# A minibinder on the surface of a Leuconostoc fallax amidase

The surface this binder covers combines a short, largely hydrophobic helix, the start of another helix and several loops with exposed polar groups. It belongs to a permuted papain-like amidase of the YaeF/Yiix C92 family from Leuconostoc fallax. The structures are modelled, and every outcome comes from comparing predicted interfaces, with nothing measured.

Target sequence: MSISSYHNGDLLFVQASQQPLSQMIAQSTQNQTTVNVNYTHVAILEKSHDNFFVMHATHNKGCIRQKLTDFLHDQDTNVDVYRLCQKKLNYDTIINRAKALLGSPYNTSFDPDEPGYYCSSFIYEIFKPEHFFNLIPMQFGPRNTVLPDWKRYYALLHLPIPNGKLGNNPNSLLQDQRFQLISQIRI

Starting binder, 67 residues: QEDEVDLSDLSFEELKELAIILLEHYRRNGGMSPPEFERLIKEAEKSGTAEELEELLKMVMEMFSRR

Computed backbone of the complex, before any changes:
Amino acid sequence: MSISSYHNGDLLFVQASQQPLSQMIAQSTQNQTTVNVNYTHVAILEKSHDNFFVMHATHNKGCIRQKLTDFLHDQDTNVDVYRLCQKKLNYDTIINRAKALLGSPYNTSFDPDEPGYYCSSFIYEIFKPEHFFNLIPMQFGPRNTVLPDWKRYYALLHLPIPNGKLGNNPNSLLQDQRFQLISQIRI
Amino acid sequence: QEDEVDLSDLSFEELKELAIILLEHYRRNGGMSPPEFERLIKEAEKSGTAEELEELLKMVMEMFSRR
């Protein structure tokens, strides 16, 4: 698969991996999948001349920009590249919004009242003026329960679980808009 | 109020990711000085066993459970 087919604004969706946060997200968002694949991370692609960069909110570095090759090296599972079907987007403006968020902290609590961004809220924010994506009540387990791993997570943080507060996840982004699958990058 | 968190079923890699998340959380939300954060994050990154990471997590959690 040639990376020369990628465009500014393509979204990179990372399949659920063995990483702990990825597994916890996968377990609580699996009922929201639309393509029989459970995604736990998402990033936006920037094409700058003949070079490719990725911008995303990461749990250990916050909102960063890195080379596509470095991003792919960081992954331990497949990365699926999706493109919005909508043709009237100004991706230069969207990419500039993403650049304006670089250096922001990661929102480790996923609580919308806390500063920073998690992976899918970063994407929500940079597309917010276009009204492309929605927020939904967050779930940390099936049928409004809370899975044990999430109970442990918030116990470690000494924070209440923000169950039911508005947020999003990579799978809900795929439900909110029409995408074309461009490629699958095997890691 | 006694917060007994069981970490015994977590792998080394799981513990390492949680340690980084916990340290970043407490750096932002109170009580951890910049030099203390730098020391603890380096300790977490250099840890070679799950036991070392479990002790680090429990120590950091105990430091902040009294806040």

The binder's first helix lies across the target's P20, H59, T108, Y153, L156 and L157. Its N-terminal loop meets the target's R152, while its C-terminal end reaches L156 and H158. Each round mutates the running best and is compared with it.

## The first helix and the C-terminal tail

Round 1 makes E14L+L18Q+L22M, and predicted binding is far weaker. In the starting binder, E14 rests on the target's P20, L18 on Y153, and L22 on L156 and L157. The variant has no reliable pose, so its contacts are unknown. A polar glutamine may be a poor partner for the Y153 ring, but the three mutations cannot be separated.

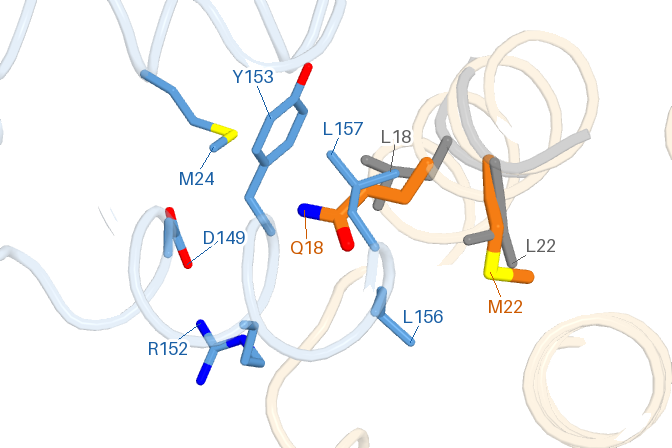
L18Q and L22M near the target's Y153, L156 and L157, with old side chains in gray, new ones in orange and target residues in blue. Here and below, any dashes link polar atoms that lie close in one sampled model; the text follows the consensus of the predictions, so the two can differ.

Round 2 tries L23V, which the calculation favors, and it becomes the running best. Neither leucine nor valine at this first-helix position keeps steady contact with the target, so the contacts do not explain the gain.

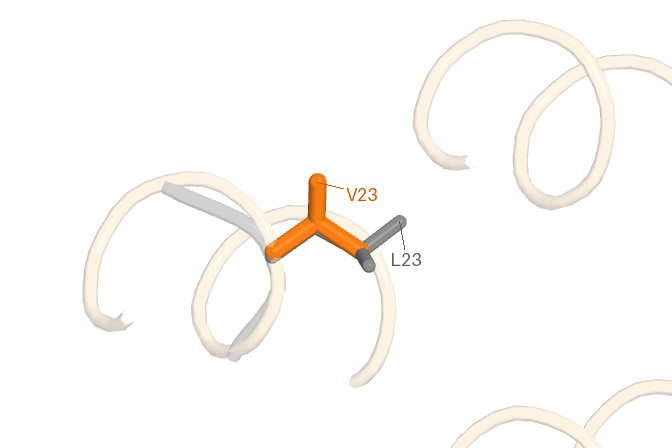
L23V, with no target residue close enough to be drawn.

With S65A in round 3, predicted binding is essentially unchanged, and the mutation is not kept. Serine and alanine in the binder's tail both sit against the target's H158, suggesting that the hydroxyl adds little.

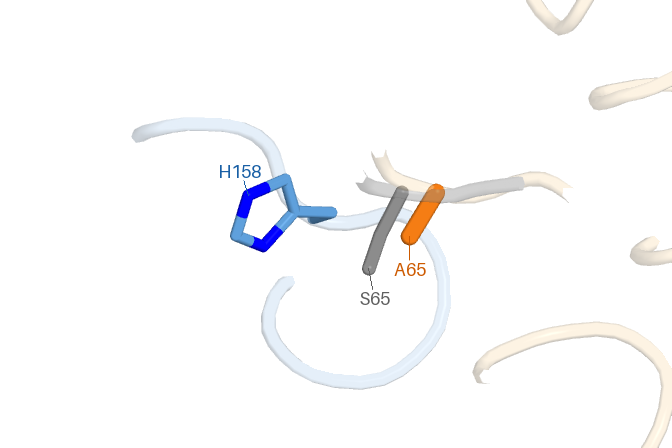
S65A beside the target's H158.

## The face over Y153 and L157

Round 4 combines L18V+H25L+Y26W and is strongly disfavored. In the running best, the binder's H25 hydrogen-bonds to the target's T108 and the backbone of L157, while Y26 bonds to the backbone of L156 and L157. Leucine has no side-chain group for such bonds, tryptophan lacks tyrosine's hydroxyl, and valine has less reach toward Y153. Any of these could matter, but the variant gives no dependable pose to check.

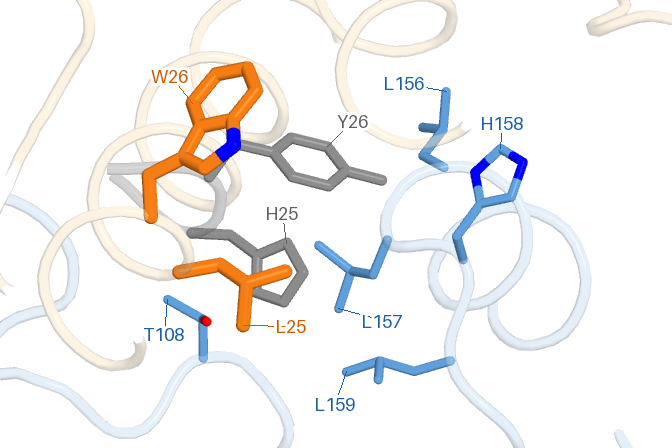
H25L and Y26W laid onto the earlier design's pose, near the target's T108, L156, L157 and L159.

Round 5 tests L18K alone, and predicted binding is sharply reduced. The binder's leucine lay against the target's Y153; with lysine, the complex cannot be placed with confidence. The likely problem is a charge in a nonpolar pocket, where it would give up water without adequate compensation.

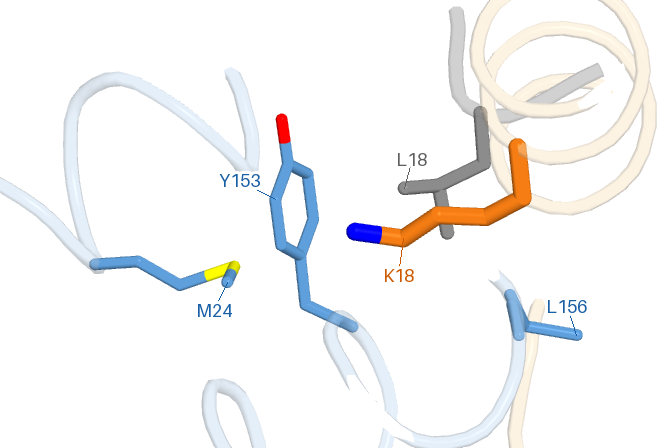
L18K near the target's M24, Y153 and L156.

## The rim, from R152 to E114

D9E+L10E+E17H, in round 6, gives much weaker predicted binding. Beforehand, the binder's D9 forms a salt bridge with the target's R152, and L10 leans on that arginine. E17 touches P20 and H59 and hydrogen-bonds to the backbone of L21. No trustworthy pose remains. Extra negative charge near R152 does not rescue this combination, perhaps because it sacrifices both leucine packing and a carboxylate suited to accepting a backbone hydrogen bond.

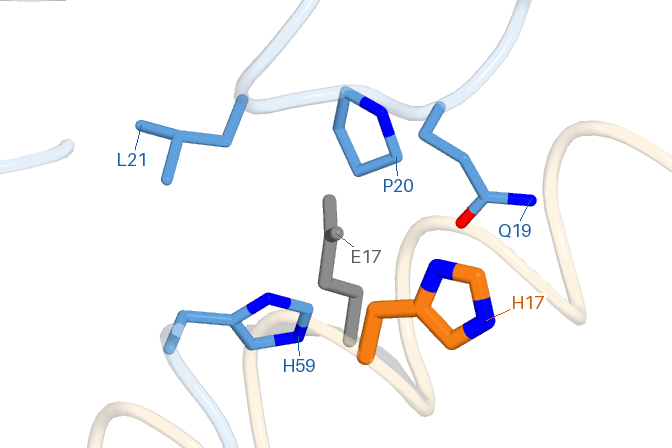
E17H laid onto the earlier design's pose, near the target's P20, L21 and H59.

Round 7 introduces N29R. Predicted binding is improved, and this is the new running best. The asparagine at the end of the binder's first helix only grazed the target's E114; arginine grazes E114 and L159. Elsewhere, the binder's L18 gains contact with L156. A positive charge near a glutamate plausibly helps, although this model shows no salt bridge between them.

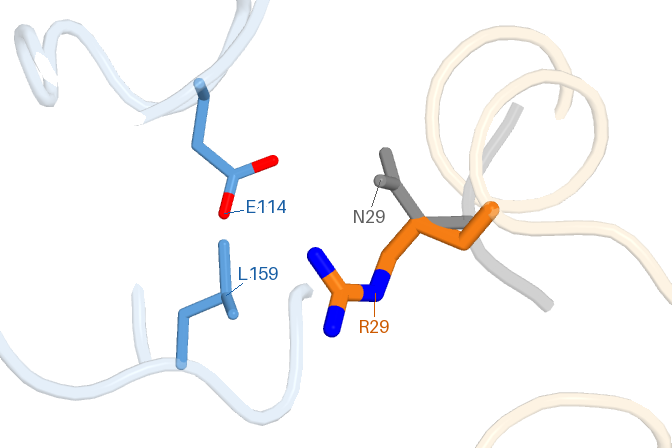
N29R near the target's E114 and L159.

In round 8, V5I+L18E+E24K is heavily disfavored by the calculation. The binder's V5 had rested on the target's R152 and L156, L18 on Y153 and L156, and E24 had brushed N60. The new pose is too uncertain to read. Given L18K, a charge at position 18 is the leading suspect, though the other mutations may contribute.

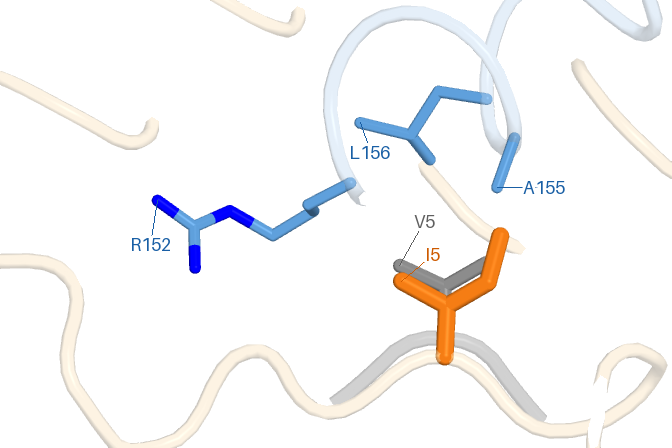
V5I near the target's R152, A155 and L156.

## The Y106 loop and the neighboring hydrophobic patch

Round 9 brings R28N+M61L+S65A, with stronger predicted binding, and all three are carried forward. The binder's R28 lay against the target's P105, whereas the shorter asparagine hydrogen-bonds to the backbone of Y106. Leucine at 61, in the third helix, keeps methionine's contact with L156, and A65 stays on H158. The binder's E24 also settles against H59 and N60, bonding to the N60 backbone.

The new polar contacts are an attractive explanation, and S65A was neutral alone. Still, R28N and M61L are not tested separately, so neither can claim the gain.

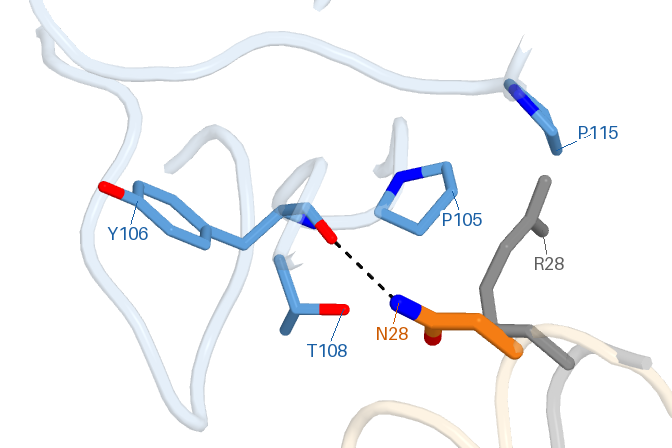
R28N near the target's P105, Y106 and T108.

For L18M in round 10, predicted binding is about the same, and the running best keeps leucine. Methionine covers the same target residues, Y153 and L156. Unlike lysine, it is uncharged and hydrophobic, which probably explains why it is tolerated.

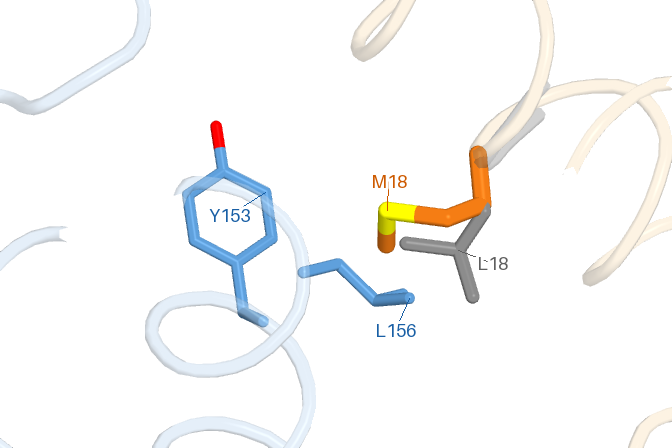
L18M beside the target's Y153 and L156.

## Between T108 and L157

Round 11 makes H25N, and predicted binding is greatly reduced. The binder's histidine bridged the target's T108 and the L157 backbone with hydrogen bonds, while packing against T108, L157 and L159. Asparagine keeps the T108 bond and touches L157, but loses the backbone bond and the other packing. The binder's Y26 also loses its hold on L156 and L157, and a new R29 contact with L159 does not compensate. The histidine ring apparently spans this gap in a way that also supports its neighbor.

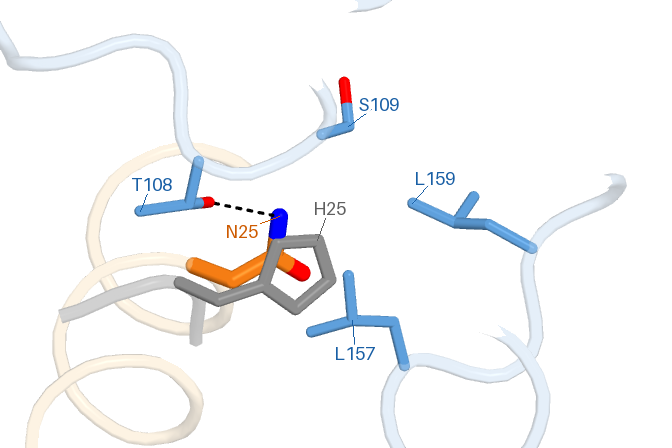
H25N among the target's T108, L157 and L159.

The calculation disfavors round 12, L22I+E24L+H25A. The binder's I22 touches the target's Y153 and L157 as well as L156, but L24 retains only N60 packing, without glutamate's backbone bond, and A25 touches only T108. The binder's E17 loses L21, I21 loses T108, and D9 approaches the like-charged D149, while R29 picks up L159. Broader hydrophobic contact at 22 seems unable to repay the lost hydrogen bonds, though individual effects are unresolved.

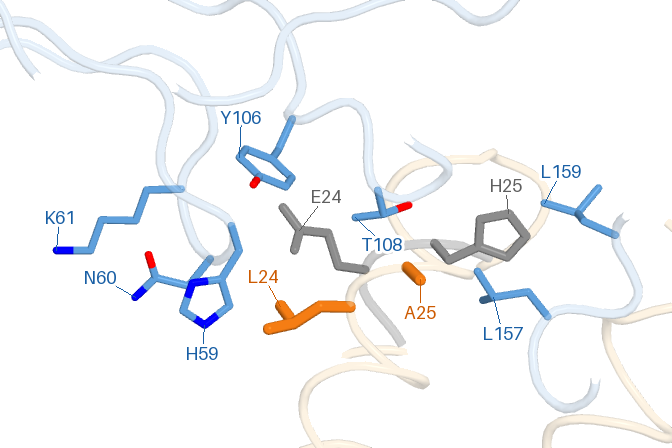
E24L and H25A near the target's H59, N60, T108 and L157.

## Around R152, L156 and the edges of the site

Round 13 tries L7F, and predicted binding is weaker. Leucine in the binder's N-terminal loop only skimmed the target's R152 and L156, while phenylalanine packs against L156. However, the binder's V5 loses A155, and Y26 loses its packing and backbone bond at L157. The larger ring may gain its contact by displacing better ones.

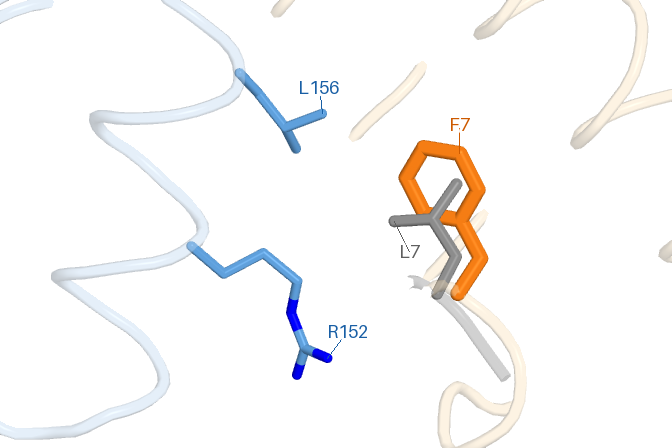
L7F near the target's R152 and L156.

L10I+L18I+R29L follows in round 14, and predicted binding is reduced by a wide margin. In the running best, L10 lies on the target's R152, L18 lies on Y153 and L156, and R29 now forms a salt bridge with E114. The variant has no convincing pose. Leucine cannot preserve that bridge, and isoleucine's branching near the backbone may fit poorly at 10 or 18, but the cause is not isolated.

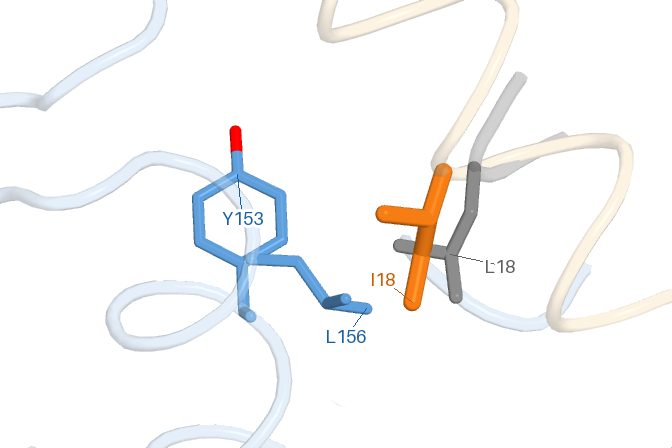
L18I beside the target's Y153 and L156.

Round 15, L10F+R29E+I41M, is strongly disfavored. Glutamate at 29 replaces the salt bridge to the target's E114 with a like-charge pairing. F10 still touches R152, but the binder's V5, D6 and D9 lose their packing, backbone hydrogen bond and salt bridge there, respectively. M41 in the second helix gains a firmer contact with N60, and the binder's E13 reaches P20. Repulsion at one edge and a disturbed loop at the other probably outweigh those additions.

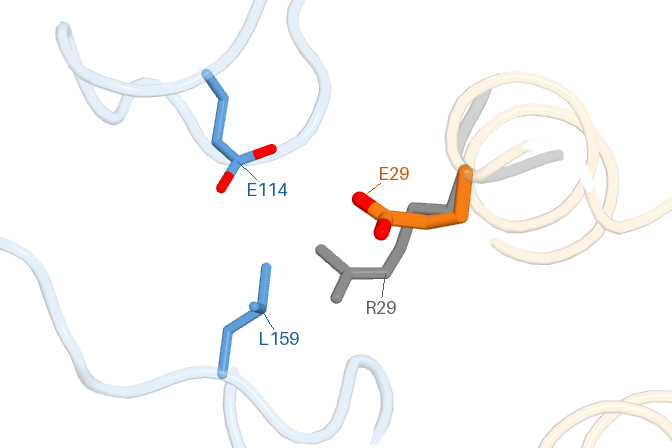
R29E near the target's E114 and L159.

With L10M+E14A+L18M in round 16, predicted binding is improved, and the variant becomes the running best. The binder's M10 stays on the target's R152, and M18 on Y153 and L156. A14 keeps the P20 contact while removing a negative charge that sat close to the target's D149. Since L18M alone was neutral, relief of that repulsion is a plausible explanation, but M10 or the combination could also be responsible.

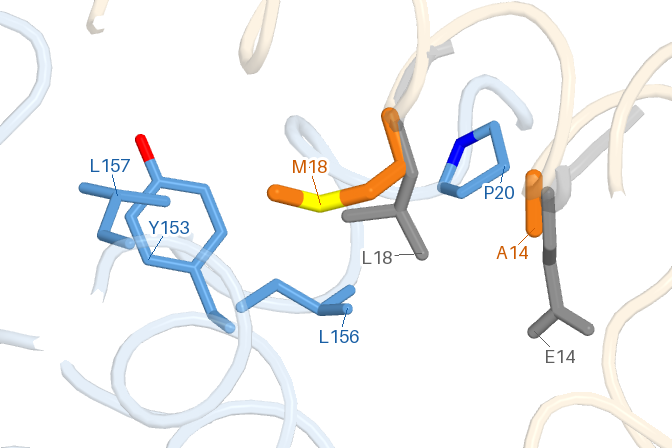
L18M and E14A near the target's P20, Y153 and L156.

## What this surface wants

The best design overall carries L10M+E14A+L18M+L23V+R28N+N29R+M61L+S65A. Its predicted binding is far stronger than that of the starting binder, and its interface is modelled with confidence.

Final sequence: QEDEVDLSDMSFEALKEMAIILVEHYRNRGGMSPPEFERLIKEAEKSGTAEELEELLKMVLEMFARR

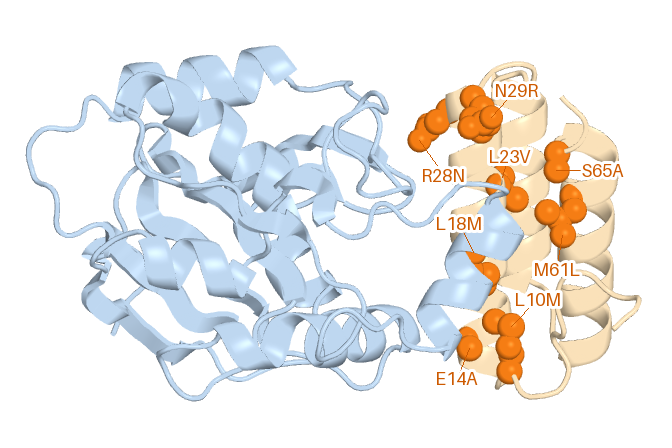
The whole final complex, with the target in pale blue, the binder in pale orange and side chains that differ from the start as orange spheres.

The predictions favor a hydrophobic center over the target's Y153, L156 and L157, supplied by binder positions 18, 21, 22 and 61. Position 18 accepts leucine or methionine. Lysine is strongly disfavored there, and glutamine, glutamate, valine and isoleucine appear only in disfavored combinations.

Around that center, the favored designs hydrogen-bond to the target's exposed backbone: binder E17 to L21, E24 to N60, N28 to Y106, H25 to L157, and Y26 to L156 and L157. Histidine at 25, which also reaches T108, is worth preserving, since every variant replacing it has weaker predicted binding.

At the target's R152, the predictions favor keeping the binder's D6 backbone bond and D9 salt bridge, with leucine or methionine at 10. Alanine at 14 suits the best design, and arginine at 29 is favored over asparagine, although its E114 salt bridge is not a steady feature of the final model. Valine at 23 helps for reasons the contacts do not reveal. On these predictions, avoid charge in the hydrophobic center, acidic side chains facing the target's E114 or D149, and bulky rings in the N-terminal loop.